A minibinder for the Tol-Pal system-associated acyl-CoA thioesterase of Rhodobacterales

The site on this thioesterase poses a problem of mixed chemistry. Across its strands and neighbouring loops, valines and leucines lie among arginines, lysines and glutamates. Burying nonpolar surface is generally favourable, while stripping water from a charged group is costly, and here a binder meets both at once. All structures and outcomes below are computer predictions, and none comes from a measurement.

Target sequence: MKKSNFQCRVYYEDTDLAGIVYYANYLKFIERARSEWVRSIGLDQNVLRKDHGLVFAVRKIEADYLKSAKFDDLLTITTELKNKTLVRLKFCQHIYRGNELIFKAILEIVPLAVSGHLMKLPKTIYDKFT

Starting binder sequence: GEEPFDEDTALFLLNKMLFYYDGFPGYAPPISREELEAAYPRAKRMLPPEDQELLDEYYRAITSGEASSREVEDLLDELEERIAATAAARRAAQ

Computed backbone of the complex, before any changes:
Amino acid sequence: MKKSNFQCRVYYEDTDLAGIVYYANYLKFIERARSEWVRSIGLDQNVLRKDHGLVFAVRKIEADYLKSAKFDDLLTITTELKNKTLVRLKFCQHIYRGNELIFKAILEIVPLAVSGHLMKLPKTIYDKFT
Amino acid sequence: GEEPFDEDTALFLLNKMLFYYDGFPGYAPPISREELEAAYPRAKRMLPPEDQELLDEYYRAITSGEASSREVEDLLDELEERIAATAAARRAAQ
Repeated sequence: MKKSNFQCRVYYEDTDLAGIVYYANYLKFIERARSEWVRSIGLDQNVLRKDHGLVFAVRKIEADYLKSAKFDDLLTITTELKNKTLVRLKFCQHIYRGNELIFKAILEIVPLAVSGHLMKLPKTIYDKFT
Repeated sequence: GEEPFDEDTALFLLNKMLFYYDGFPGYAPPISREELEAAYPRAKRMLPPEDQELLDEYYRAITSGEASSREVEDLLDELEERIAATAAARRAAQ
């Protein structure tokens, strides 16, 4: 299945008093990477919401915080779709600094109607998840 | 079952039942008991006979108040694997 890379740099706004990335901000980094992954397969989330009434929500995250990232680190986030059904998507995301793995997560994403109820991915959208 | 098997509908019904157990905090409350009781018999009519006991176990886990999230998720995962296998077998026979 499709695997992609996304790079971001750690800025002061991402860090706490010790100059280390605050744990919750790793979730923001991987969200940006997932958004770019979705874009890379030809999906525009604004169009999904507007034309299909479809949003993606994270149902579950399992994360390992292996090493700290610091101000000015250049991070590479890898994103890979591991499994898909019409009602669940499973992603594996890793964050590297150079060749060093510093964070990893497994995520379950569900398609919701804008009402908040579970919906099935339309077939045309499902087929784009390769 | 009395209803023709459909992989996508079966998956949807089983995942909808999960929303009774957990809901989706921050987005939507759990589905109602009425919605659960509409989904469960339909899933039961759709699934092959060999999957009926596992489906009933899943229903009991989500309604008992005693099952952990891990137990419920494991049952759902097993049901989804069986549904995928059934779908694959039916495609191969066509």

The starting binder is a largely helical protein of 94 residues that the model cannot place on the target with confidence. Each candidate makes one mutation in the best design so far and is compared with that design.

Candidate 1. F24T replaces an aromatic residue in a binder loop with a small polar one. With the starting pose uncertain, F24 has no contacts that can be trusted. Predicted binding is unchanged, and the mutation is set aside. The complex remains unsettled, so this says little about what the position prefers.

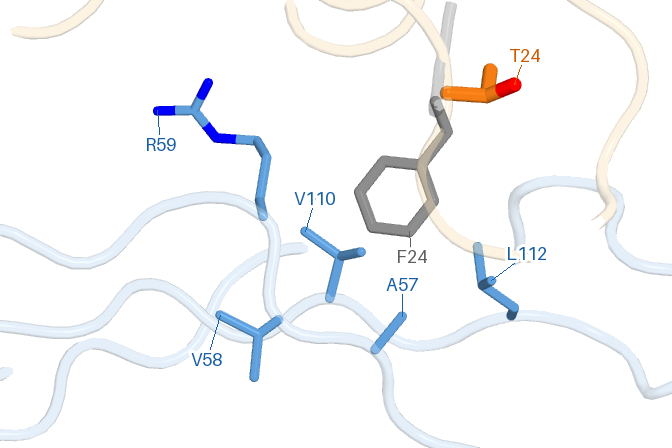
F24T beside target A57, V58, R59, V110 and L112, with the old side chain gray, the new one orange and the target's residues blue, as in all close-ups. Throughout, dashed lines are the polar contacts of just the one model drawn; the text follows the consensus of the predictions, so the two can differ.

Candidate 2. L18N puts an amide in place of a leucine in the binder's first helix, again with no known contacts. It scores below the starting design and is dropped. There is still no dependable pose to interpret, but asparagine is both less hydrophobic and less suited to a helix than leucine, and either could matter.

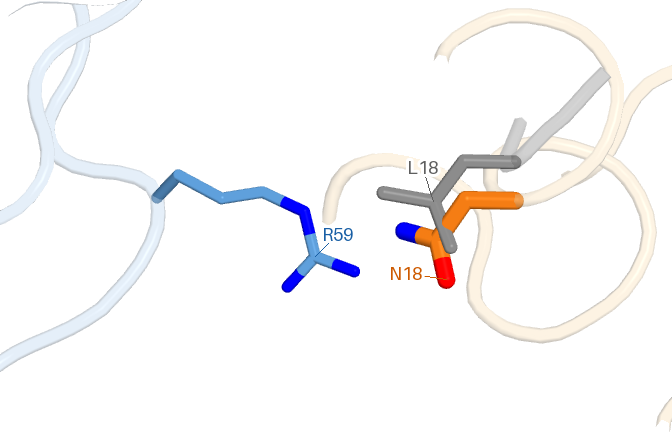
L18N with target R59.

Candidate 3. P29A removes a proline, so far without assignable partners, from the binder's loop. The modelled interaction gets stronger, and this becomes the best design so far. A credible pose now appears, in which A29 lies against target H117 and forms a hydrogen bond with target G116, backbone to backbone. Proline lacks an amide hydrogen and restricts the chain's shape, so replacing it probably lets the two loops pair.

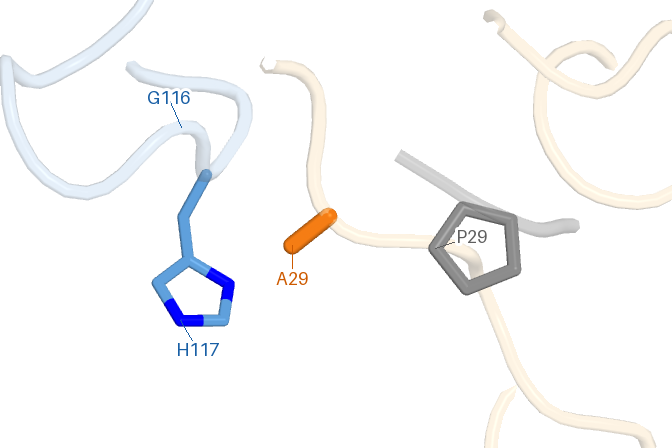
P29A with target G116 and H117, the old binder superimposed on the new pose.

Candidate 4. E80Q neutralizes a glutamate in the binder's fourth helix that forms a salt bridge with target R88. The candidate underperforms in silico, and E80 stays. The model also loses confidence in the pose. Glutamine has nearly the same shape as glutamate, which points to the negative charge as the useful feature.

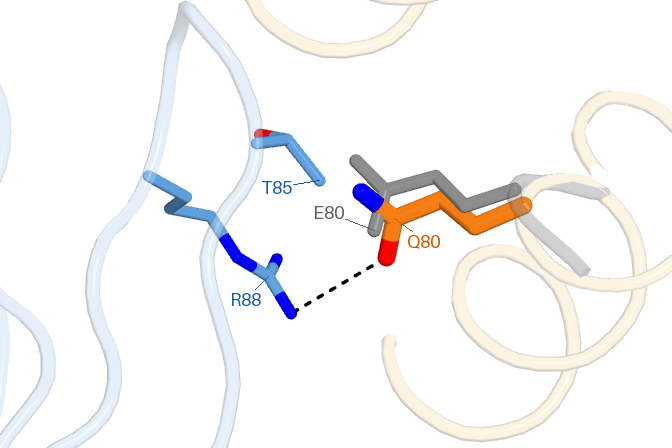
E80Q with target T85 and R88.

Candidate 5. L18K changes a binder leucine that, in the current pose, rests against target R59. The design is predicted to bind more weakly and is discarded. It can no longer be placed reliably. Lysine may be repelled by the arginine, but since neutral asparagine also fared poorly, the simpler inference is that this position needs a nonpolar surface.

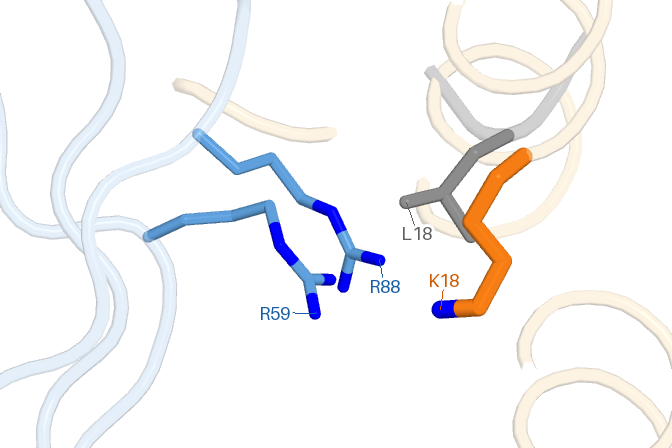
L18K with target R59 and R88.

Candidate 6. A28S adds a hydroxyl to a binder loop residue that only grazes target L112 and G116. The candidate scores about level with the best design so far, which keeps its alanine. S28 settles against target L112, and binder K16 reaches target L118, while binder N15 loses touch with target R88. These gains and losses may simply cancel.

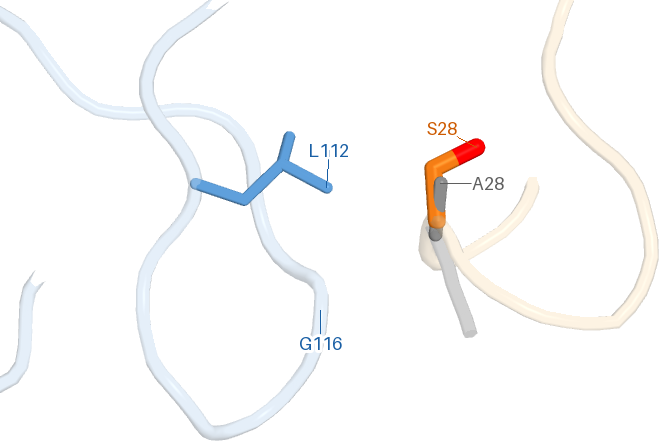
A28S with target L112 and G116.

Candidate 7. F24L shrinks the binder ring that now covers target A57, V58, R59, V110 and L112. Predicted binding is improved, and L24 is carried forward with A29. Yet the leucine makes no persistent contact with the target in this model, so the contacts do not explain the gain. A residue that touches a broad patch is not necessarily the best one for its position.

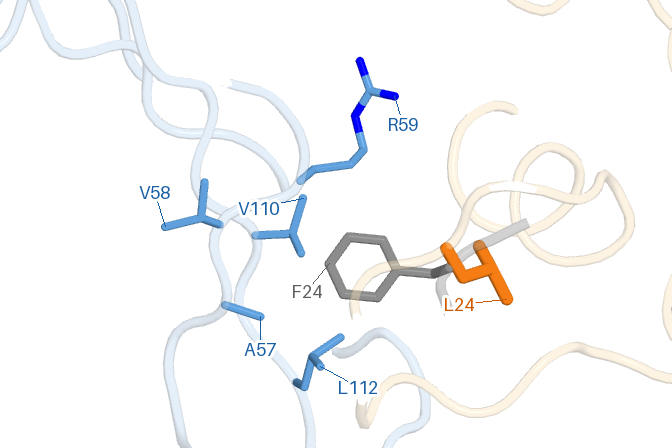
F24L with target A57, V58, R59, V110 and L112.

Candidate 8. F12W enlarges an aromatic residue of the binder's first helix that sits against target V87, L118, M119 and K120. The modelled interaction is about as strong as before, so F12 remains. Tryptophan keeps the contacts with target L118, M119 and K120 but loses V87. The patch seems to accept either ring without rewarding extra bulk.

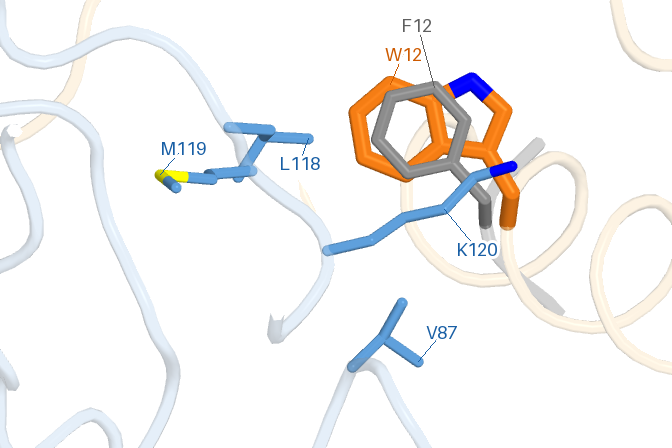
F12W with target V87, L118, M119 and K120.

Candidate 9. P25R swaps a binder loop proline, which has no lasting contact with the target, for arginine. It scores below the best design so far and is not kept. The arginine finds no steady partner either, leaving the contacts silent on the cause. The loop may need the stiffness of proline here, or added positive charge may be unwelcome near a basic surface.

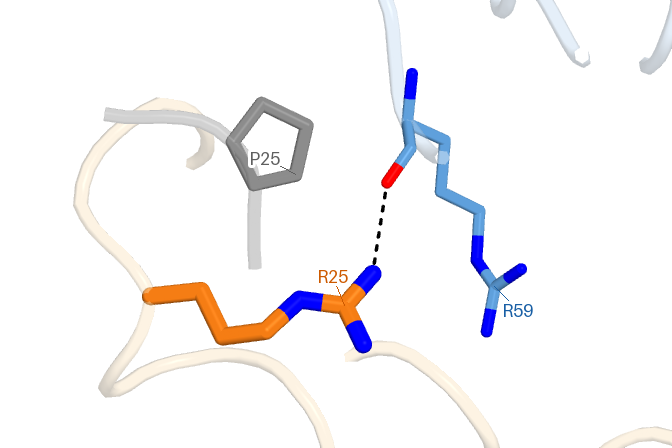
P25R with target R59, the old binder superimposed on the new pose.

Candidate 10. F19A cuts back to a methyl group a ring in the binder's first helix that presses on target L112 and L118. Predicted binding is sharply reduced, and F19 is retained. Without the ring, the model no longer finds a convincing pose. Phenylalanine probably anchors the helix on these leucines, across a gap that alanine cannot fill.

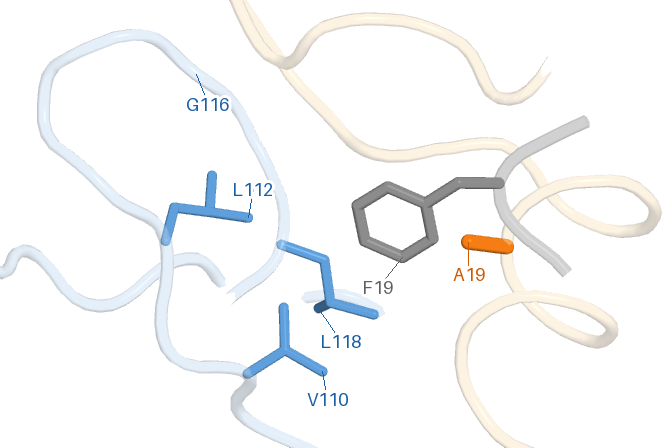
F19A with target V110, L112, G116 and L118.

Candidate 11. F19H offers target L112 and L118 a smaller, polar ring in place of the same binder phenylalanine. The modelled interaction gets weaker, so the mutation is dropped. H19 touches target R59 and L118 but not L112. Binder L18 also comes away from target R59, and binder E73 stops packing against target K60. Together with the alanine result, this suggests that the position needs both size and hydrophobicity.

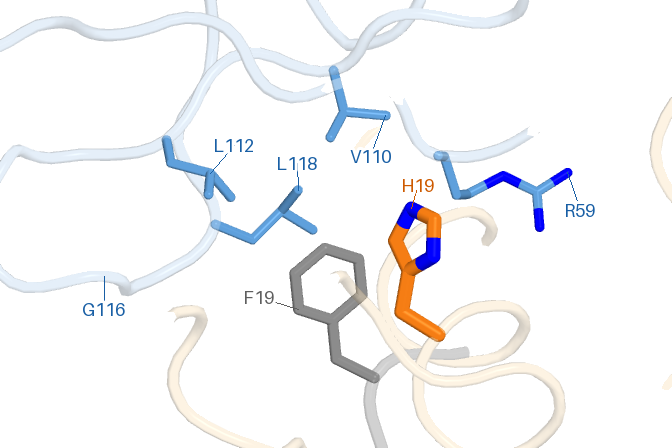
F19H with target R59, V110, L112, G116 and L118.

Candidate 12. L11G removes the side chain of a binder leucine that leans on target T85. Predicted binding holds steady, and the best design so far keeps L11. Glycine makes no stable contact, and the interface shifts. Target R88 gains a hydrogen bond from binder N15 and packing from binder F19, but loses its salt bridge with binder D77. Binder L18 and E73 lose their packing on target R59 and K60, respectively. The leucine appears dispensable, perhaps because the rearrangement compensates.

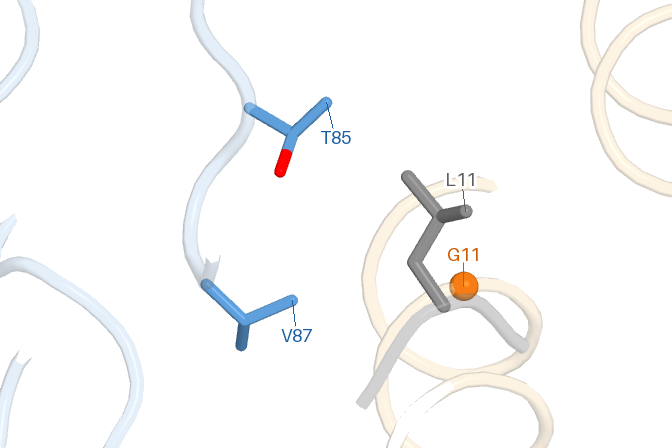
L11G with target T85 and V87.

Candidate 13. N15M replaces a polar residue of the binder's first helix, lying against target V87 and R88, with a longer nonpolar one. The candidate outperforms the best design so far in silico and takes its place. M15 keeps those neighbours and extends to target L118. Its flexible chain likely buries hydrophobic surface that the short amide covered poorly.

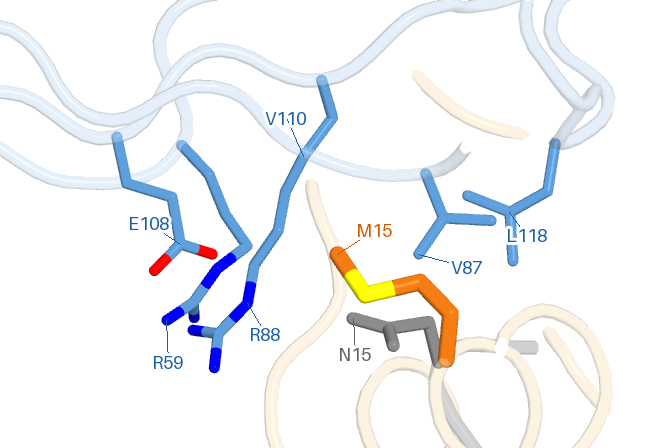
N15M with target R59, V87, R88, E108, V110 and L118.

Candidate 14. A29L enlarges the binder residue that pairs with the backbone of target G116 and touches target H117. Predicted binding is unchanged, and A29 stays. Leucine preserves both interactions and adds packing against target G116. That fits the idea that the backbone does the work here, since alanine and leucine both offer the amide hydrogen that proline lacks.

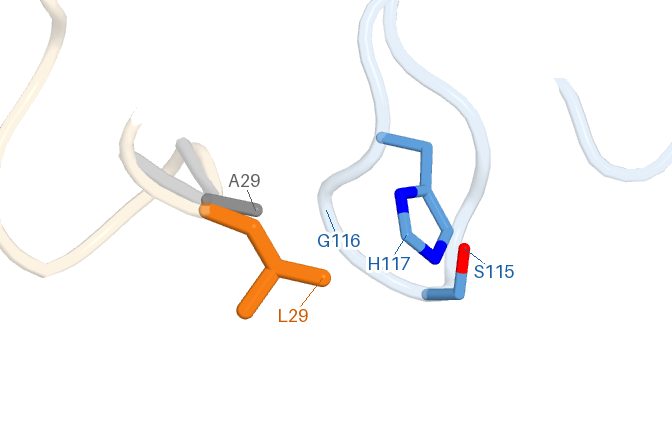
A29L with target S115, G116 and H117.

Candidate 15. E73M removes the charge from a glutamate in the binder's fourth helix that forms salt bridges with target R59 and K60 and also packs against the lysine. The design is predicted to bind far more weakly and is discarded. Methionine lies against target R88 instead, and the salt bridges are gone. Nonpolar packing seems a poor substitute for an acid facing these adjacent positive charges.

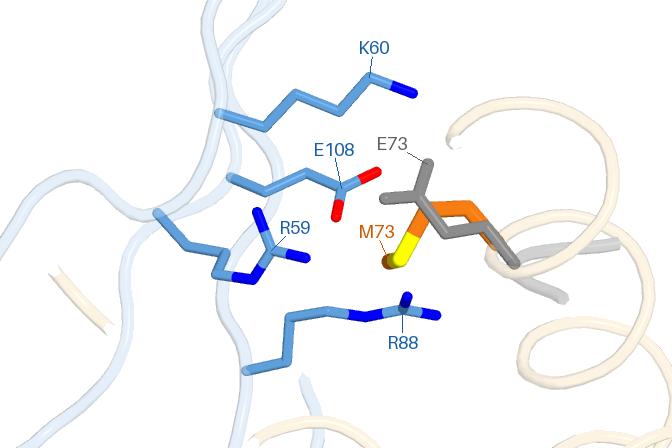
E73M with target R59, K60, R88 and E108.

Candidate 16. E73D shortens the same binder acid, the partner of target R59 and K60, by one methylene group. It scores above the best design so far and is adopted. D73 retains the salt bridges while giving up the packing on target K60. As with methionine, charge appears to be what counts. The contacts do not show why the shorter acid is favoured, though it may lose less freedom of movement on binding.

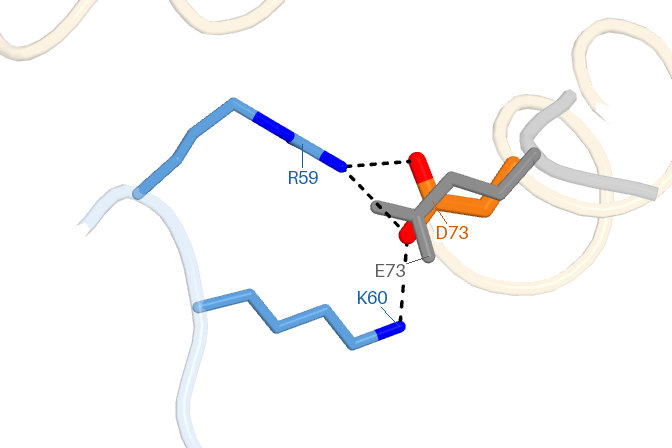
E73D with target R59 and K60.

Candidate 17. L76Y puts an aromatic ring in place of a leucine of the binder's fourth helix that rests on target R88. The modelled interaction gets stronger, and Y76 is kept. The tyrosine lies against the same arginine, and binder E80 gains a hydrogen bond to target N83. Binder D77 also comes close to target E108, a potentially repulsive pairing. A flat ring may suit arginine better than leucine does, although the new hydrogen bond could also contribute.

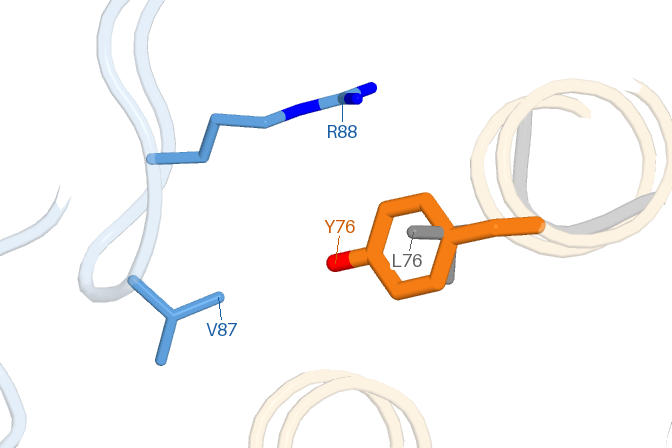
L76Y with target V87 and R88.

Candidate 18. M15I substitutes a branched side chain for the binder methionine, which by now touches target V87, R88, V110 and L118. Predicted binding is greatly reduced, so M15 stays. Isoleucine reaches only target V87, and the hydrogen bond between binder E80 and target N83 disappears. Hydrophobicity alone seems insufficient: like the original asparagine, isoleucine probably lacks the reach of methionine.

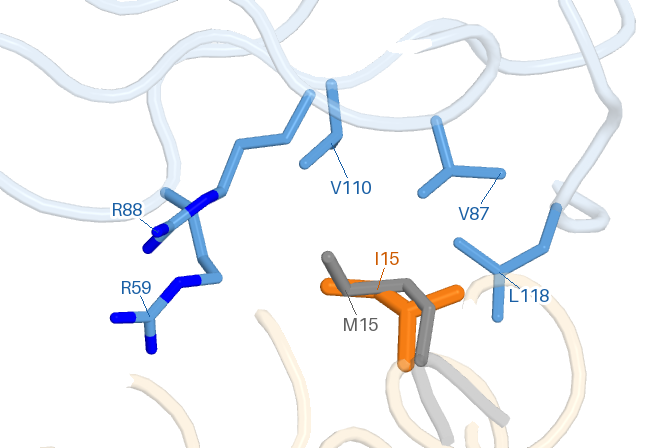
M15I with target R59, V87, R88, V110 and L118.

The best design overall is candidate 17, which carries N15M + F24L + P29A + E73D + L76Y. It scores far above the starting design, and its interface is predicted with confidence.

Final binder sequence: GEEPFDEDTALFLLMKMLFYYDGLPGYAAPISREELEAAYPRAKRMLPPEDQELLDEYYRAITSGEASSREVDDLYDELEERIAATAAARRAAQ

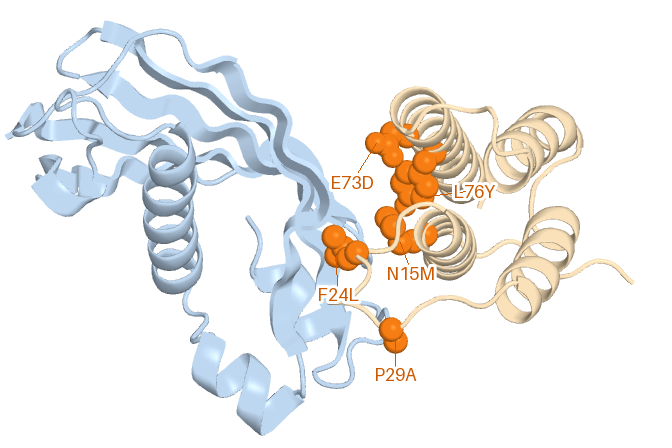
The whole final complex, with the target pale blue, the binder pale orange and the side chains that differ from the start shown as orange spheres.

The predictions favor a binder that covers the target's nonpolar patch and answers its positive charges with acids. On the first helix, they favor a long, unbranched methionine at position 15 and a large nonpolar ring at 19, which together cover target V87, V110 and L118, along with leucine at 18 against target R59. Position 12 accepts either aromatic residue tried, and the side chain at 11 appears optional. In the binder's loop, they favor a non-proline residue at 29 that can pair with the backbone of target G116, proline at 25, and leucine over phenylalanine at 24, where it rests on target R59 in the final model.

On the fourth helix, the predictions favor an acid at 73, preferably aspartate, facing target R59 and K60, with glutamate at 80 and tyrosine at 76 against target R88. Binder D22, R70 and D77 form further modelled salt bridges with target R59, E62 and R88, respectively, but their value is untested. The changes to avoid are neutralizing the acids at 73 or 80, making 18 or 19 polar, shrinking 19, placing arginine at 25, and using a shorter or branched side chain at 15.